Interviewer: The target is a toxin from Alteromonadales, possibly a single domain of it: MAKYRLSTAADQDFEQLFGYGIDNFGLAQAKSYVDGLIIQFQSIAENPLHYQAVDHIRKGYRRSVYGKHAIYYLVSSDCVDVMRILRAENLKAAFE

The starting minibinder is: MKKSKEDLFLLIDKPDEDGYPGNLGWIPIPKDITKKEYEELVKELKKEGYKPISEKVIKRLIN

Structure prediction before any mutation:
Amino acid sequence: MAKYRLSTAADQDFEQLFGYGIDNFGLAQAKSYVDGLIIQFQSIAENPLHYQAVDHIRKGYRRSVYGKHAIYYLVSSDCVDVMRILRAENLKAAFE
Amino acid sequence: MKKSKEDLFLLIDKPDEDGYPGNLGWIPIPKDITKKEYEELVKELKKEGYKPISEKVIKRLIN
Repeated sequence: MAKYRLSTAADQDFEQLFGYGIDNFGLAQAKSYVDGLIIQFQSIAENPLHYQAVDHIRKGYRRSVYGKHAIYYLVSSDCVDVMRILRAENLKAAFE
Repeated sequence: MKKSKEDLFLLIDKPDEDGYPGNLGWIPIPKDITKKEYEELVKELKKEGYKPISEKVIKRLIN
């Protein structure tokens, strides 16, 4: 079974994006968006080398896009580590 | 204050038998839950090894 895990920073990113969605679009739409993100995490875990390598941003990182967010992850021998879940305009702050 | 009229949903990460997360899911939270009951629920989830990712967001929506 394909496995993934979220870093502490990705957990915080996830909580923040869910809160934003609730505040701006309501709980139902925010939950639906999060459900899609969860499906995308599983897709990444099942095909970890499918999505674009972004070594120029951070060595070893890959990026998968879902909606308005980029999912940054690393591939280890036994799972995928989701490192960040960022809106495109927040890239600079996320990697400092 | 205008809150959602639906049930709330706590986003959690359930580790598998090997301790690997990857079983993200939802726990429905009744809108009329007390903060004390919510804190007890969260405490029990953490004791069982779950990670309640949206803990703070849901807490601020409880009266």

Designer: All structures and outcomes here are computed rather than measured, so they remain unverified predictions.

Interviewer: Tell me whether the G25K/S54L variant gains or loses predicted affinity for the target.

Designer: It gains predicted affinity and becomes the best design so far. The binder's Ser54, in a loop, touches only the target's Phe18. Leucine there also reaches Phe14, Glu15 and Val34, plausibly filling a largely hydrophobic patch that serine is too small and polar to cover. The binder's strand position 25 makes no lasting contact as glycine or lysine. Leu54 is the likelier contributor, but the edits arrive together, and both carry forward.

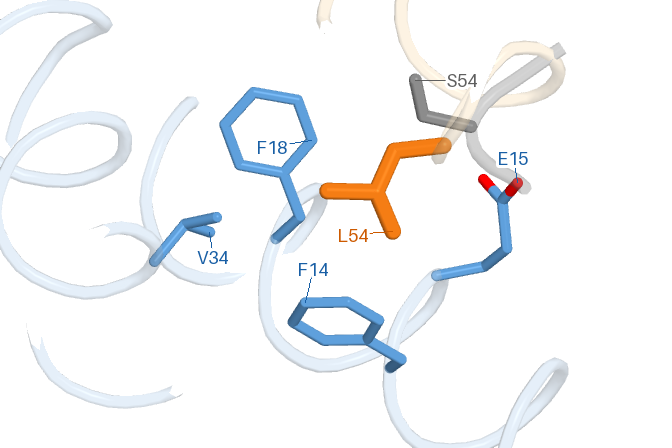
S54L beside the target's Phe14, Glu15, Phe18 and Val34, with the old side chain gray, the new one orange and target residues blue. Here and below, any dashes link polar atoms that lie close in one sampled model; the text counts only contacts that most of the models share.

Interviewer: Is adding P21L likely to hurt the interaction?

Designer: No, it is predicted to help, and this is now the best design so far. The binder's loop residue Pro21 rests against Tyr4, on a target strand. Leucine keeps that contact and adds a hydrogen bond between the two backbones. Proline has no amide hydrogen to donate, so replacing it probably lets the loop pair with the strand. The binder's neighboring Tyr20 also gains a hydrogen bond to the target's Arg5.

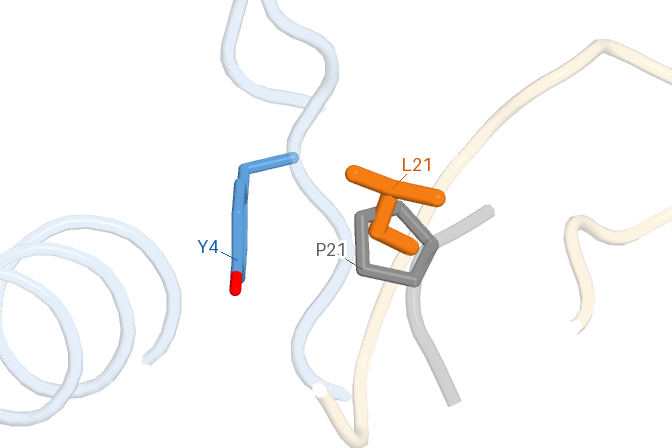
P21L next to the target's Tyr4.

Interviewer: What's the predicted effect of E6Y on binding?

Designer: Strongly negative. The binder's Glu6, in a loop, only grazes the target's Leu27 and Ala28, and tyrosine finds no stable partner. Elsewhere, the binder's Val57 loses its hold on the target's Glu15 and Phe18, while other contacts form. The interface shifts, but the contacts at position 6 don't explain so large a loss.

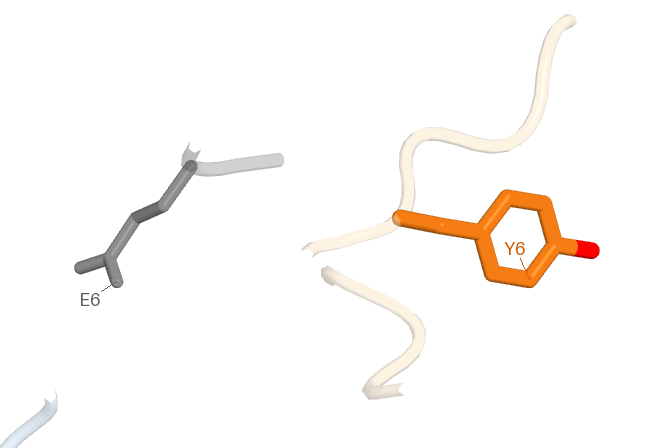
E6Y, with the old binder laid onto the new pose and no target residue close enough to draw.

Interviewer: Might the L21I/L24I variant be expected to bind more poorly?

Designer: No, predicted binding is similar, so both leucines stay. In the binder's loop, Ile21 preserves the packing and backbone hydrogen bond with the target's Tyr4. Ile24 still meets the target's Ile38 but loses Tyr4, and the binder's Tyr20 loses its hydrogen bond to Arg5. The loop seems to tolerate similarly sized hydrophobic side chains.

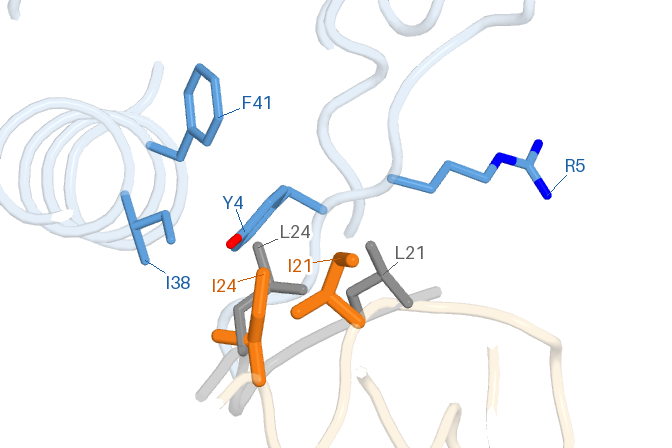
L21I/L24I with the target's Tyr4, Arg5, Ile38 and Phe41.

Interviewer: Does V57K retain, exceed or fall short of the predicted binding of the best design so far?

Designer: It falls short in the model. Val57, on the binder's second helix, lies against the target's Glu15 and Phe18. Lysine keeps both contacts and adds Gly19, so touching more residues is not enough. A compact hydrophobic group may suit the aromatic ring better than a flexible, charged chain.

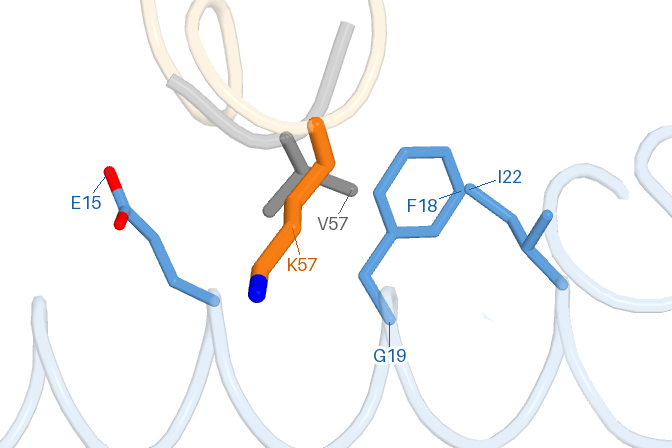
V57K near the target's Glu15, Phe18, Gly19 and Ile22.

Interviewer: Does the F9Y/V57K variant gain or lose affinity?

Designer: It loses predicted affinity. Position 9, on the binder's first strand, leans on the target's Lys31 with either ring. The binder's Lys57 makes the same contacts as before. Since V57K alone is also unfavorable, the lysine is the likely cause.

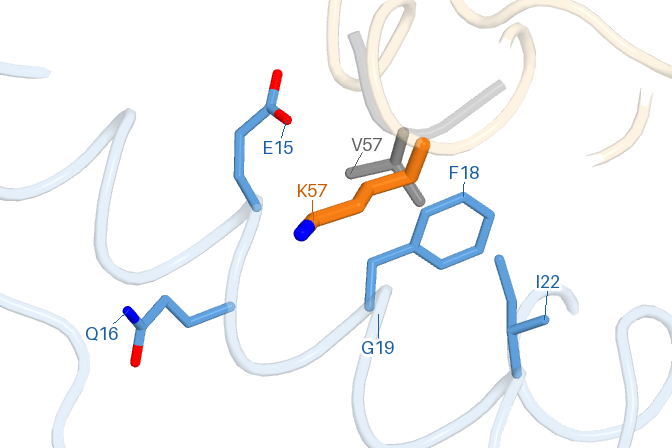
V57K in the F9Y/V57K variant, with the target's Glu15, Gln16, Phe18, Gly19 and Ile22.

Interviewer: Could you let me know whether F9Y alone is likely to hurt?

Designer: No, the predicted interaction stays about the same, and the binder keeps Phe9. Either aromatic ring can lie along the hydrocarbon part of the target's Lys31, and the added hydroxyl finds no new partner. That supports blaming Lys57 in the previous pair.

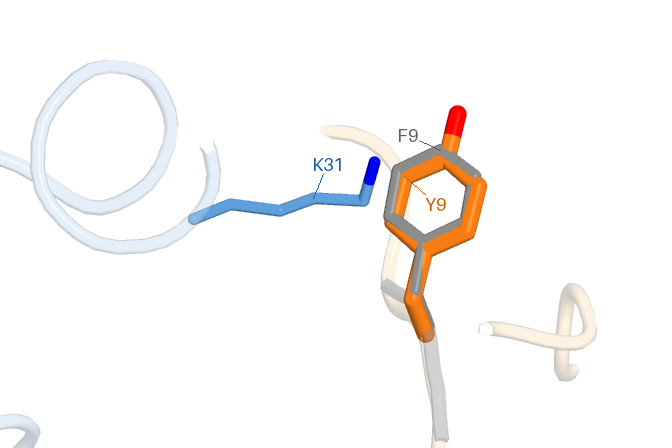
F9Y beside the target's Lys31.

Interviewer: What does E6Y/V57K do to predicted binding?

Designer: Negative. The binder's Tyr6 again has no lasting contact. Its Lys57 now leaves the target's Glu15 and Phe18 for Gly19 and Ile22, and forms a salt bridge with Asp23. Even with that charge pairing, the variant trails the best design so far. The loss is smaller than with E6Y alone, so these effects don't simply add up.

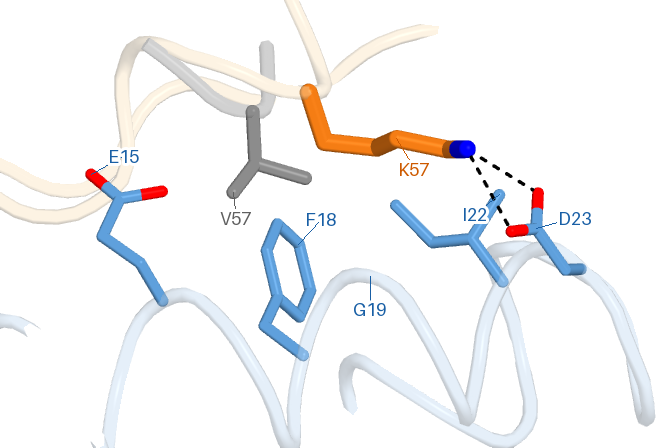
V57K in the E6Y/V57K variant, with the target's Glu15, Phe18, Gly19, Ile22 and Asp23.

Interviewer: Would you expect the L54M variant to bind more poorly?

Designer: Yes, poorer binding is expected. Methionine reaches the same target residues as the binder's Leu54: Phe14, Glu15, Phe18 and Val34. Farther along, the binder's Leu61 loses contact with the target's Leu27. Branched leucine may fit the patch more snugly than flexible methionine, though the contacts alone don't establish that.

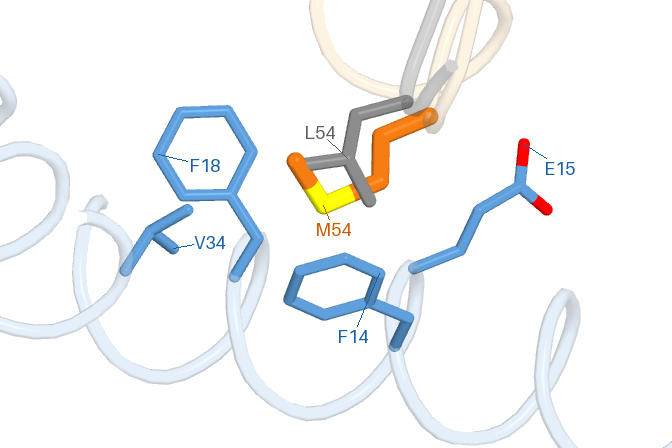
L54M among the target's Phe14, Glu15, Phe18 and Val34.

Interviewer: Determine whether F9Y/E44K retains, exceeds or falls short of the binding of the best design so far.

Designer: It roughly retains the predicted binding, and neither edit is adopted. The binder's Tyr9 sits against the target's Lys31 as before. Position 44, on the binder's first helix, makes no persistent target contact with either charge, which probably explains why the reversal is tolerated.

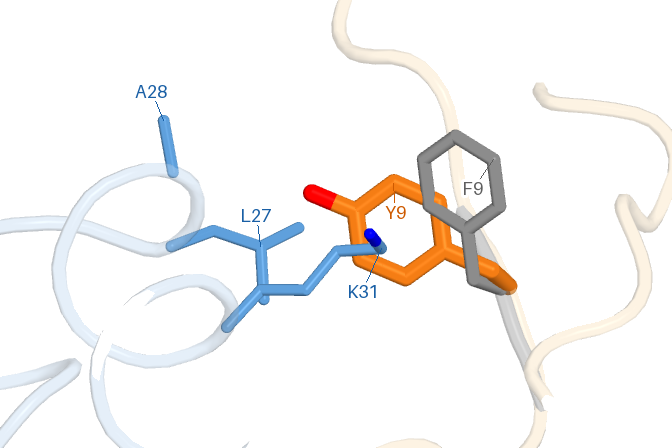
F9Y in the F9Y/E44K variant, with the target's Leu27, Ala28 and Lys31.

Interviewer: Tell me whether the L21Y variant gains or loses affinity.

Designer: It loses affinity in the prediction. Like the binder's Leu21, tyrosine packs against the target's Tyr4 and keeps the backbone hydrogen bond, and it also extends to Arg5 and Leu6. No contact is lost to explain the result. Since isoleucine is tolerated here, the ring may simply be too bulky for a comfortable fit.

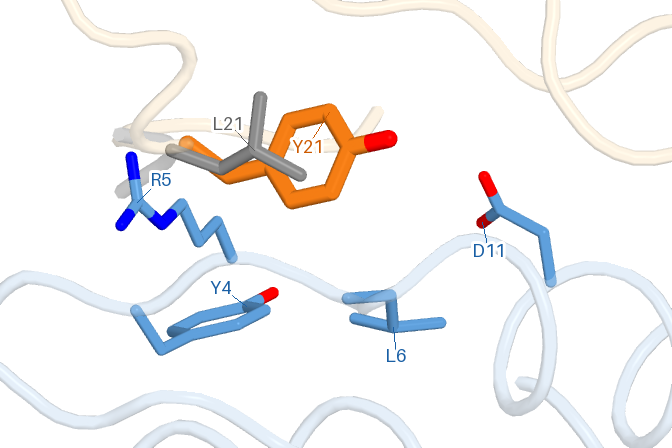
L21Y with the target's Tyr4, Arg5, Leu6 and Asp11.

Interviewer: Is D16Q likely to hurt the interaction?

Designer: Yes, it is predicted to hurt badly. The binder's loop residue Asp16 forms a salt bridge with the target's Lys3. Neutral glutamine only brushes Met1, Ala2 and Lys3. The hydrogen bond from the binder's Tyr20 to the target's Arg5 also disappears, but L21I/L24I loses that with no clear cost, so the missing charge pair is the likelier cause.

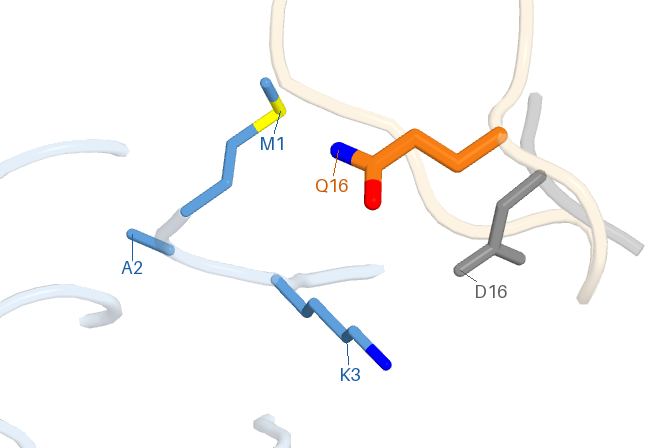
D16Q near the target's Met1, Ala2 and Lys3.

Interviewer: Briefly, what's the predicted effect of I58W?

Designer: Strongly negative. Ile58, on the binder's second helix, sits against the target's Phe18. Tryptophan keeps that contact and reaches Leu27 as well. The contacts don't account for the drop, though such a large ring might disturb how the helix settles against the target.

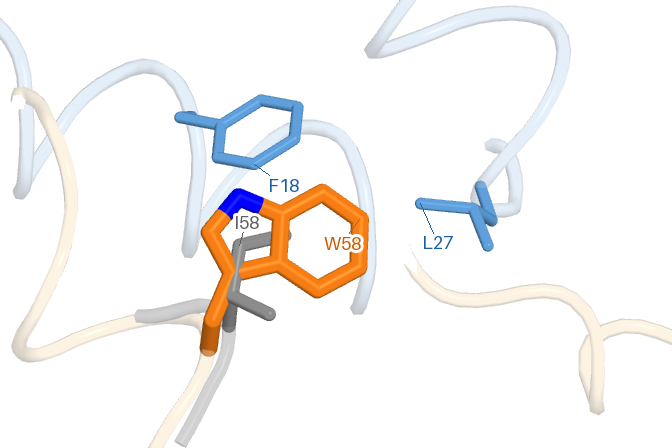
I58W beside the target's Phe18 and Leu27.

Interviewer: Might the F9Y/D13A variant bind more poorly?

Designer: Yes, weaker binding is predicted. The binder's Tyr9 still meets the target's Lys31, and position 13, on the same binder strand, has no sustained target contact as aspartate or alanine. F9Y alone is neutral, which points toward D13A. The aspartate may support the binder's own shape, but the interface offers no direct explanation.

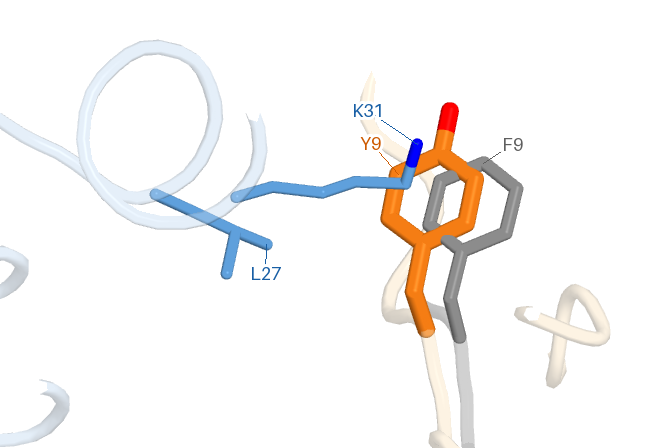
F9Y in the F9Y/D13A variant, with the target's Leu27 and Lys31.

Interviewer: Does Y20F/L54S retain, exceed or fall short of the best design so far?

Designer: Its predicted binding falls far short. The binder's Tyr20 contacts the target's Lys3, Tyr4, Arg5 and Cys79, with a hydrogen bond to Arg5. Phenylalanine, lacking the hydroxyl, keeps only Lys3 and Cys79. Meanwhile, the binder's Ser54 gives up the target's Phe14, Glu15 and Val34, leaving just Phe18. Two parts of the interface thin out together, so neither edit can take the blame alone.

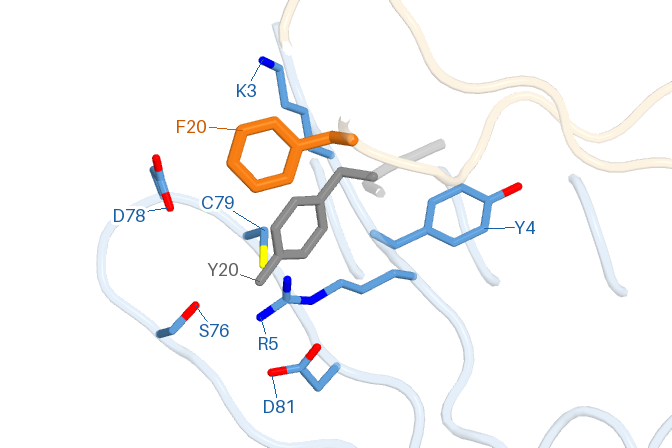
Y20F in the Y20F/L54S variant, with target residues including Lys3, Tyr4, Arg5 and Cys79.

Interviewer: Does the D16A/L21Q variant gain or lose affinity?

Designer: It loses a great deal of predicted affinity. The binder's Ala16 cannot form the salt bridge to the target's Lys3. Its polar Gln21 hardly reaches the target's Tyr4, and the backbone hydrogen bond is gone. The binder's Asp18 pairs with Lys3 instead, without rescuing the variant. The result agrees with D16Q, although either edit could contribute.

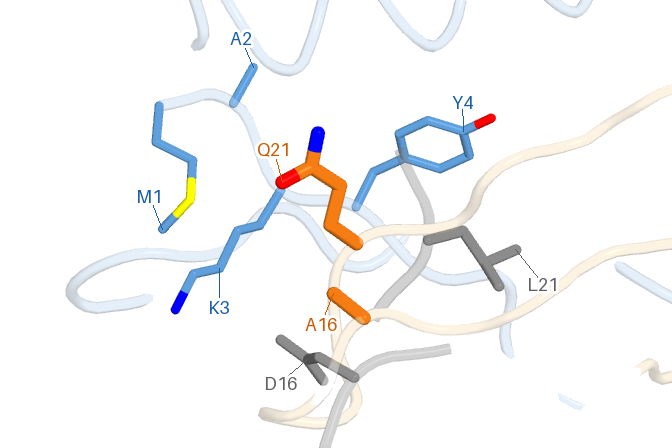
D16A/L21Q with the target's Met1, Ala2, Lys3 and Tyr4.

Interviewer: Which design is best overall?

Designer: The one carrying P21L/G25K/S54L. It is predicted to bind far better than the starting design, with a confidently modelled interface. Its sequence is: MKKSKEDLFLLIDKPDEDGYLGNLKWIPIPKDITKKEYEELVKELKKEGYKPILEKVIKRLIN

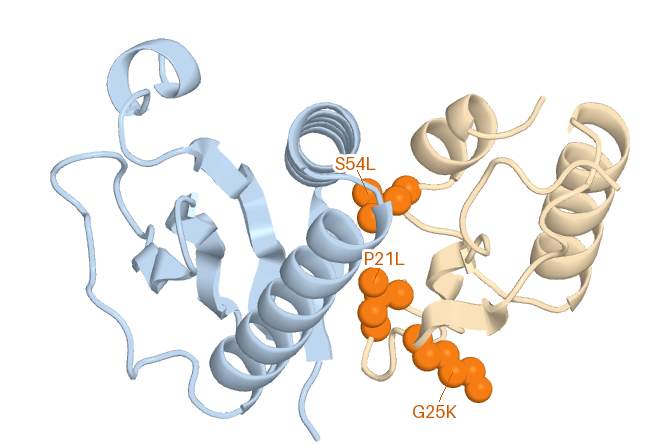
The whole final complex, with the target pale blue, the binder pale orange and side chains that differ from the start as orange spheres.

Interviewer: What does this target want from a binder?

Designer: The predictions favor a binder that covers two regions. Along the target's strand from Lys3 to Arg5, they favor a negative charge at binder position 16, tyrosine at 20, and leucine or isoleucine at 21 and 24, with the backbone at 21 free to hydrogen-bond to the target's Tyr4.

On the target's helical face, around Phe14, Phe18 and Val34, they favor moderately sized, branched hydrophobic residues: the binder's Leu54, Val57 and Ile58. Either phenylalanine or tyrosine serves at binder position 9. The binder's Trp26 also packs there and hydrogen-bonds to the target's Asp35, while its Arg60 pairs with the target's Asp23, though neither is varied here.

In the binder, the predictions argue against neutralizing Asp16, proline at 21, large rings at 21 or 58, methionine at 54 and lysine at 57. Glu6 and probably Asp13 are worth keeping despite their lack of firm target contacts. Above all, the predictions appear to favor side chains that fit well over those that merely reach more of the target.